Design review of a minibinder against a DUF3127 domain protein

The target is a DUF3127 domain-containing protein from the Bacteroidota/Chlorobiota group, and the binder is a helical miniprotein of 90 residues.

Target sequence: MEITGTITQMLPEKTGNGKNGTWRKQEVILETEGQYKKKICFSFWGDKADTTILRQGATVKISFDLESREFNGKWYTEAKAWRVDPAGNTNSLINTQQPPAYQDYCPPQENTGNAGDDNLPF

Starting binder: SEEMRIKRGAEIIIYLLENMNEENEKIVFNMIMKILDNFEVEEIKRIVREILKEGGKKALQKLYDVLADFVEELPPPMFEIMELLEKLLQ

Here is the predicted structure of the unmutated complex.
Amino acid sequence: MEITGTITQMLPEKTGNGKNGTWRKQEVILETEGQYKKKICFSFWGDKADTTILRQGATVKISFDLESREFNGKWYTEAKAWRVDPAGNTNSLINTQQPPAYQDYCPPQENTGNAGDDNLPF
Amino acid sequence: SEEMRIKRGAEIIIYLLENMNEENEKIVFNMIMKILDNFEVEEIKRIVREILKEGGKKALQKLYDVLADFVEELPPPMFEIMELLEKLLQ
Repeated sequence: MEITGTITQMLPEKTGNGKNGTWRKQEVILETEGQYKKKICFSFWGDKADTTILRQGATVKISFDLESREFNGKWYTEAKAWRVDPAGNTNSLINTQQPPAYQDYCPPQENTGNAGDDNLPF
Repeated sequence: SEEMRIKRGAEIIIYLLENMNEENEKIVFNMIMKILDNFEVEEIKRIVREILKEGGKKALQKLYDVLADFVEELPPPMFEIMELLEKLLQ
């Protein structure tokens, strides 16, 4: 399943150290598009939480599975994300002017000889 | 009684943990979760404390390790139990 929306909140990351390494769970709150905006909590396990894409304010597409489990007579549903992709105008050329790396340097005025009030430093 | 259910739950879990190995770890995890399914979160916290009392930190560490190995399968209330285990273990 896939959904597009805006990350409105990054919940605190949960971590722990088991005998087979560190486990990590990152939860995020996504606000859906449309007239009736809804909030959905998605969980990302381990390296699935791509922090270059998942940030507050980002518009993203989350690929996920729904899974429910019964525990203690109650049903718990989780939206388990397995992929996140950019989906908004985070890279708009109109809003970001990033010319190629470009070096423009003036050679120092070696001359020189005219040292009046020369701003050596500057 | 509730106290006897807590003690019996802890006793059974300690037995499972003492007989756990790499080959049966998933089965042990499932049996533990099936036992805990019969208890409210606050009762599970009391079971954890009883495990510490009767089985020491060794048993508690084994419980943490098996739960951590299957952490993605834990229902949300069990994260309160993971926090308690971490606190009791240090």

The site comprises the target's strand residues W23, W45, R69, F71, Y76 and K80, their neighbors, and the loops containing K19, N20 and N72. All structures and binding effects here are predictions from modelled interfaces, not measurements. Each step is compared with the parent, the best design so far. Mutations are always in the binder.

Step 1 combines E to M at position 40, Y to W at 64 and L to V at 74. Loop residue E40 hydrogen-bonds to target N72, Y64 in helix 4 hydrogen-bonds to target W23, and L74 grazes target R69. The modelled interface deteriorates, and the parent stays. W64 turns to the target's G16 and N17 backbone, M40 only brushes N72, V74 loses contact, and binder M33 leaves target F71. Losing the bond to W23 may matter, but the mutations cannot be separated.

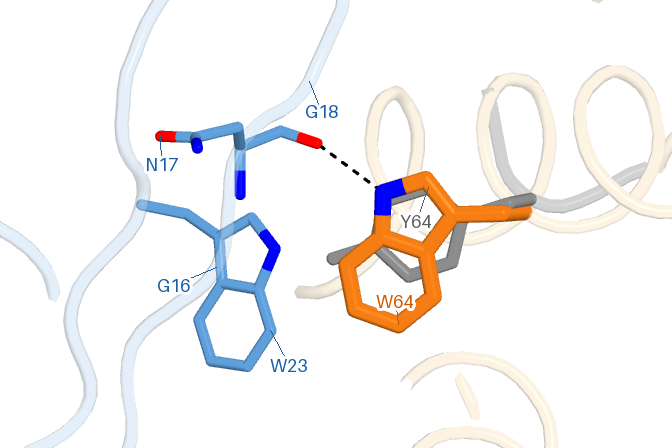
Y to W at position 64 with target G16, N17, G18 and W23; old side chains are gray, new ones orange and target residues blue. Here and below, any dashes link polar atoms that lie close in one sampled model; a bond that most other predictions lack is treated as absent in the text.

Step 2 changes Q to R at position 61, a helix 4 residue without lasting target contact. This is expected to enhance affinity and is carried forward. R61 just reaches target N17, too little contact to explain the gain.

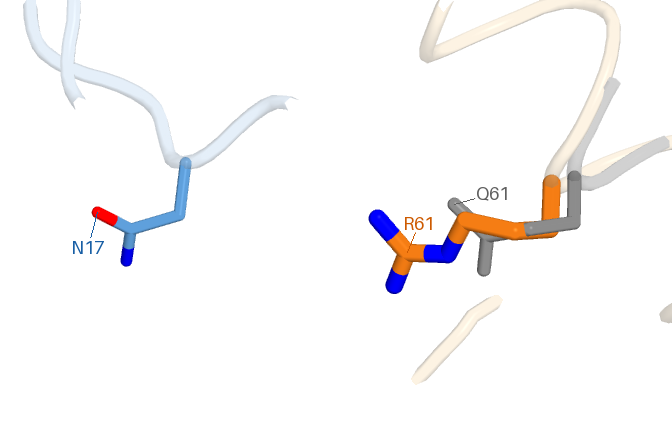
Q to R at position 61, with target N17.

Step 3 is M to K at position 82, where helix 5 rests on target W23. The result is a much poorer predicted binder and is dropped. K82 still lies against W23, but binder Y64 loses its bond to that ring, and D69 replaces D65 as the partner of target K19. A charge probably suits this aromatic patch less than methionine does.

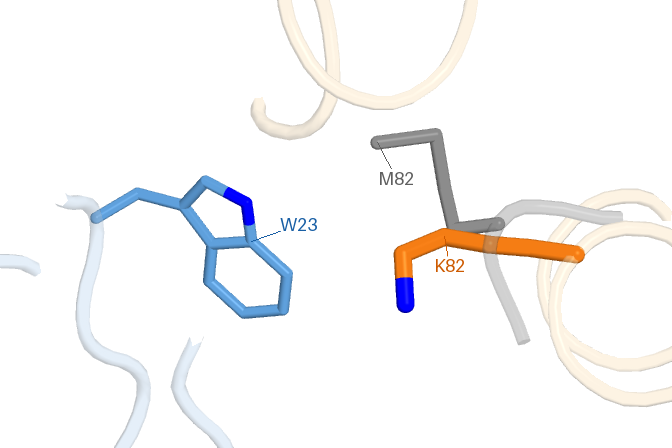
M to K at position 82, with target W23.

Step 4 makes E to P at position 73, at the end of helix 4, whose backbone hydrogen-bonds to target R69. The mutation is computed to be unfavorable and is not kept. That bond survives, while binder E72 trades its backbone bond to target K80 for a salt bridge. Proline may strain the helix end, and it removes an acid near the arginine.

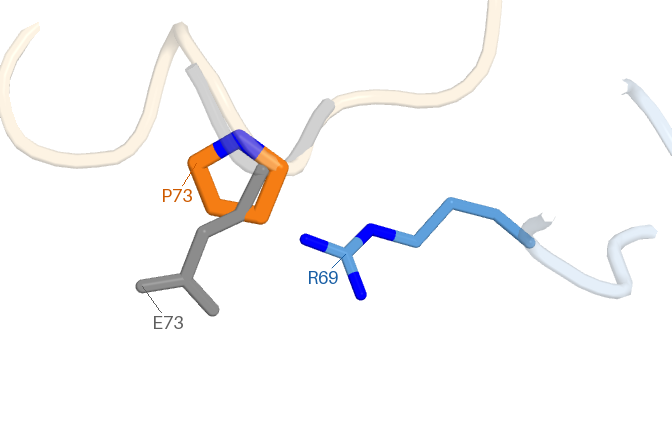
E to P at position 73, with target R69.

Step 5 tries E to F at position 40, the loop residue bonded to target N72. Predicted affinity is about the same, so the parent stands. F40 leans against N72 instead, suggesting that the hydrogen bond is replaceable.

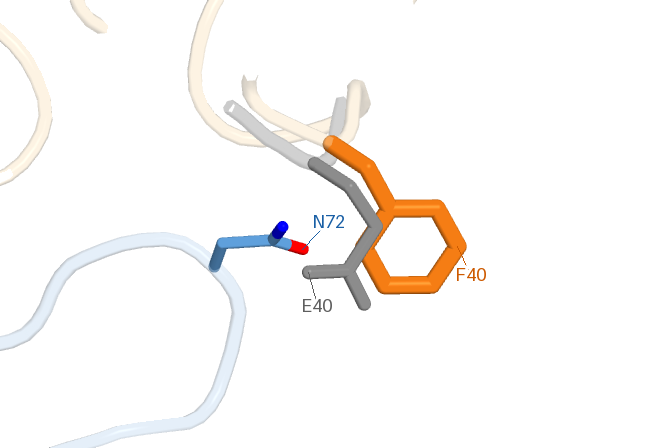
E to F at position 40, with target N72.

Step 6 changes E to M at position 72, which lies on target W45 and bonds through its backbone to target K80. The modelled interface is essentially no better or worse, and E72 stays. Methionine keeps both contacts, though binder L36 slips off target F71. The charge at 72 seems dispensable.

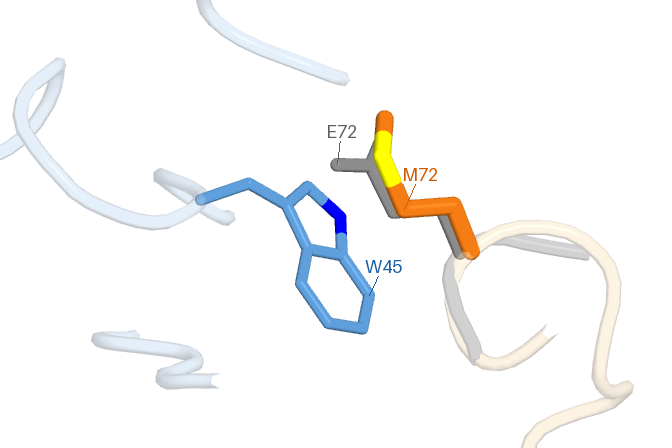
E to M at position 72, with target W45.

Step 7 combines L to H at position 36, D to E at 37 and P to V at 76. In helix 2, L36 and D37 cover target F71, and D37 also bonds to the target's N72 backbone. P76 opens helix 5 against target Y76. The set is expected to reduce affinity and is discarded. The new residues only skim the target, and binder F39 loses its backbone bond to N72. Looser packing on the aromatic rings is a plausible shared cause.

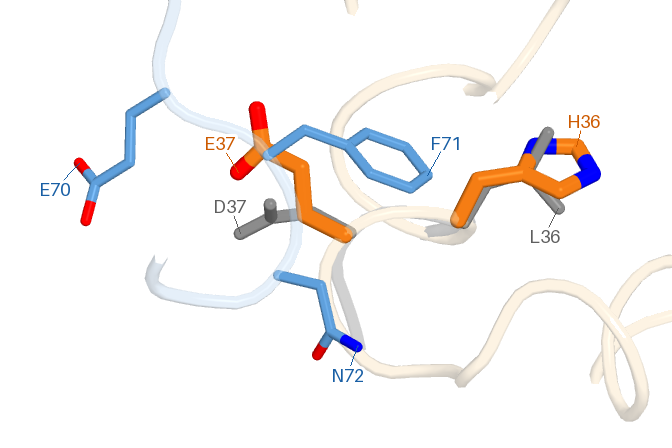
D to E at position 37 and L to H at 36 with target E70, F71 and N72, the parent overlaid on the new pose.

Step 8 is D to S at position 37 alone, again the residue touching target F71 and the N72 backbone. The modelled interface improves, and this becomes the parent. S37 stays against F71 without the aspartate's hydrogen bond. A small neutral side chain may be easier to bury here than an acid, particularly near target E70.

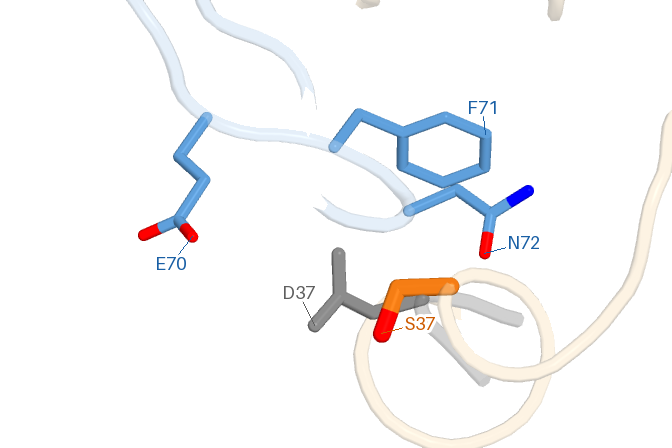
D to S at position 37, with target E70, F71 and N72.

Step 9 brings A to W at position 68, E to Q at 73 and P to K at 75. A68 in helix 4 lightly touches target G18 and W23, E73 now rests on target R69, and loop residue P75 sits on target F71. The set is computed to be strongly unfavorable and is dropped. No reliable pose emerges, so new contacts cannot be read. Crowding by tryptophan or loss of the proline's packing could contribute.

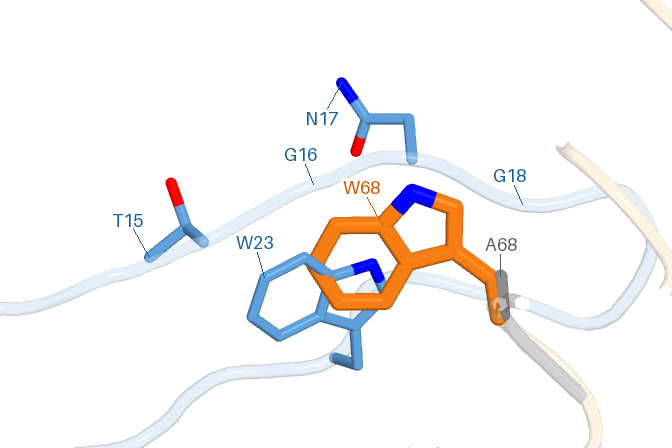
A to W at position 68, overlaid on the parent's pose, with target T15 through G18 and W23.

Step 10 makes D to G at position 69, V to A at 71 and E to Q at 72, all in helix 4. D69 hydrogen-bonds to target N20, V71 contacts target W23 and W45, and E72 lies on W45. The modelled interface deteriorates sharply, and the parent stays. G69 loses contact, A71 still meets both tryptophans, and Q72 keeps W45 while its backbone bonds to target R69 and K80. Glycine may weaken the helix and alanine may underfill the patch, but neither is isolated.

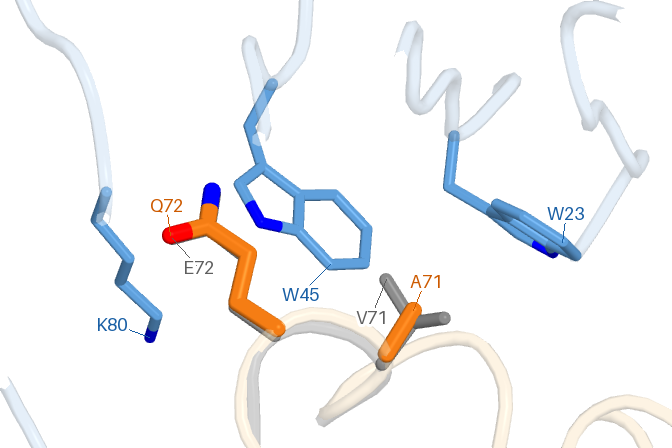
E to Q at position 72 and V to A at 71, with target W23, W45 and K80.

Step 11 combines E to A at position 72, E to D at 73 and P to I at 76, which rest on target W45, R69 and Y76 respectively. This is a far poorer predicted binder and is not kept. A72 retains W45, and D73 forms a salt bridge with R69 but approaches the target's acidic E67. I76 hardly reaches Y76. Repulsion and lost packing may together outweigh the new bridge.

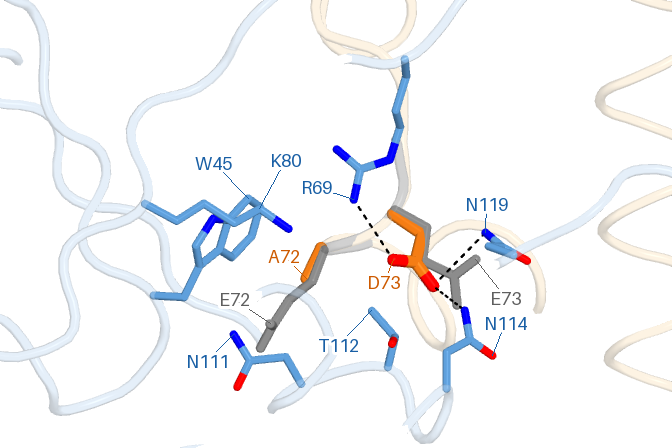
E to A at position 72 and E to D at 73 with target residues including W45, R69 and K80, the parent overlaid on the new pose.

Step 12 changes L to K at position 52, in helix 3 and clear of the target. Expected affinity hardly moves, and the parent is retained. Lysine makes no persistent contact either, which probably explains the indifference.

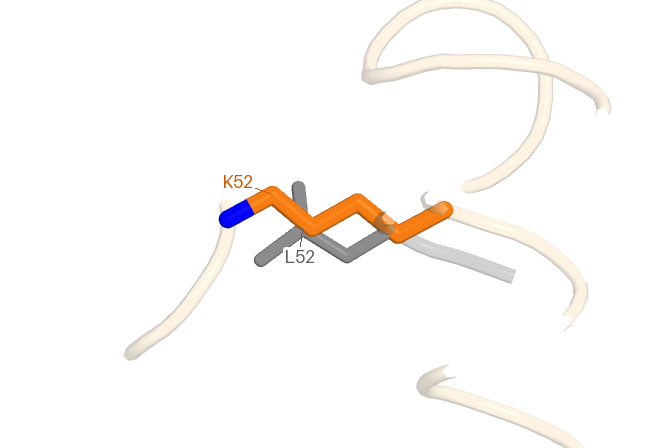
L to K at position 52, with no target residue near enough to draw.

Step 13 joins F to L at position 39, E to Q at 40 and E to P at 73. The F39 backbone and E40 bond to target N72, while E73 lies against target R69. The combination is computed to be unfavorable and is set aside. Q40 keeps its bond, L39 merely grazes target F71 and N72, and P73 has a backbone bond to R69 in place of packing. Given step 4, the proline is a reasonable suspect.

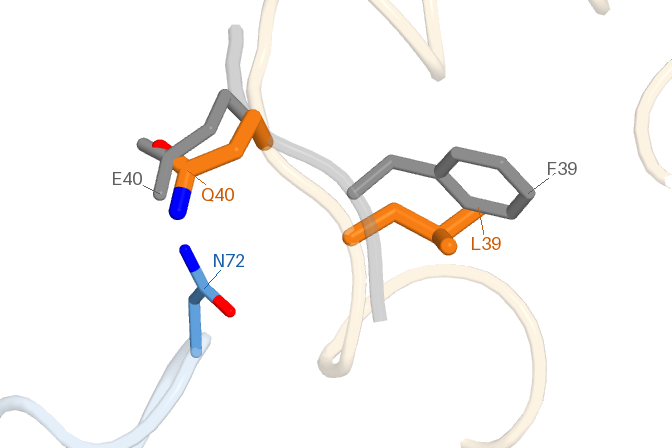
F to L at position 39 and E to Q at 40, with target N72.

Step 14 is Y to L at position 64, the hydrogen-bond partner of target W23. It is expected to reduce affinity, so tyrosine stays. L64 makes no stable contact, and binder D65 loses its bond to the target's K19 backbone. Like tryptophan in step 1, leucine lacks the hydroxyl that probably holds this position to W23.

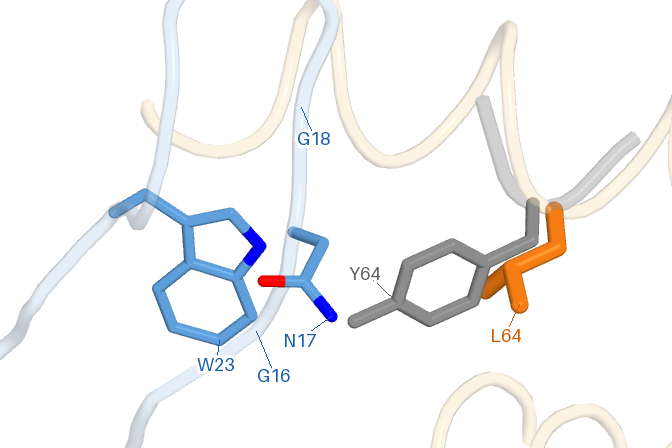
Y to L at position 64, with target G16, N17, G18 and W23.

Step 15 makes P to L at position 75, P to W at 77 and M to I at 78, around the start of helix 5. All touch target F71, and P77 also meets target Y76. The modelled interface deteriorates greatly, and the set is dropped. L75 reaches both rings, but W77 keeps only F71 and I78 loses contact. Binder I44 and P76 also leave their aromatic partners. The prolines likely shape a close-fitting turn that bulkier residues disturb.

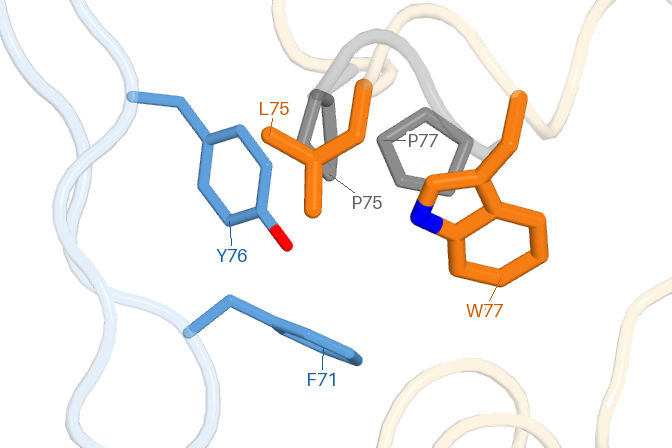
P to L at position 75 and P to W at 77, with target F71 and Y76.

Step 16 combines I to A at position 44, E to Q at 72 and E to Q at 86. I44 in helix 3 contacts target F71, E72 lies on target W45, and E86 in helix 5 grazes target T15, G16 and W23. The result is a better predicted binder and is adopted. A44 loses contact, Q72 keeps W45 and adds a backbone bond to target K80, and Q86 bonds to the T15 backbone. Binder Y64 gains target N17 and P76 gains target E78, while F39 and E40 release N72. The added bonds may outweigh the losses, but no single mutation can be credited.

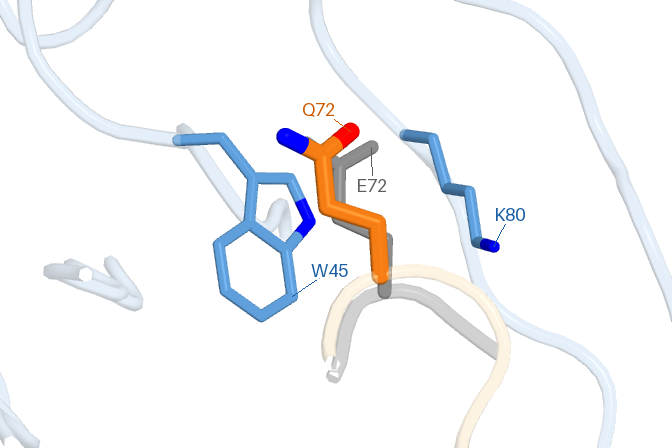
E to Q at position 72, with target W45 and K80.

The best design overall is that of step 16, carrying S37, A44, R61, Q72 and Q86. It is a far better predicted binder than the start, with a confidently modelled interface.

Final binder: SEEMRIKRGAEIIIYLLENMNEENEKIVFNMIMKILSNFEVEEAKRIVREILKEGGKKALRKLYDVLADFVQELPPPMFEIMELLQKLLQ

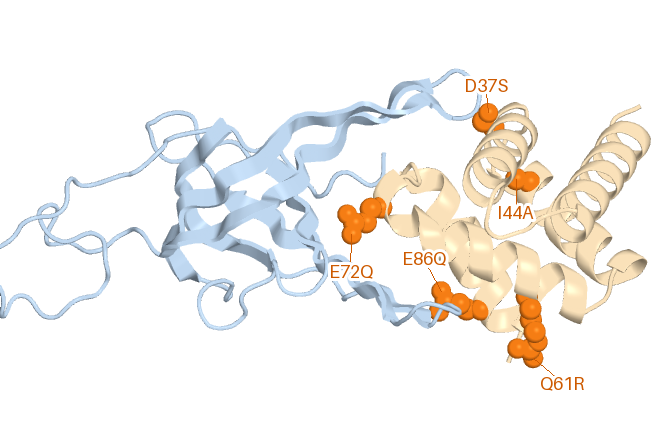
The final complex, with the target pale blue, the binder pale orange and side chains that differ from the start as orange spheres.

The predictions favor close, largely nonpolar packing on two aromatic patches. Target W23 and W45 take binder V71, F79 and M82, with Y64 supplying a hydrogen bond. Target F71 and Y76 take the P75, P76, P77 and M78 turn, with M33 and a small neutral S37 alongside. The turn is tested only through combined mutations, and F79 and M33 are never varied. Around these patches, the best model places polar residues: D65 and D69 at target K19 and N20, E73 at R69, and Q86 at T15. Arginine is favored at 61, for unclear reasons, while positions 40, 52 and 72 tolerate some change. The predictions argue against lysine at 82, proline at 73 and loss of tyrosine at 64. Less certainly, they also disfavor bulk at 68 or in the proline turn, and shrinking 69 and 71 together.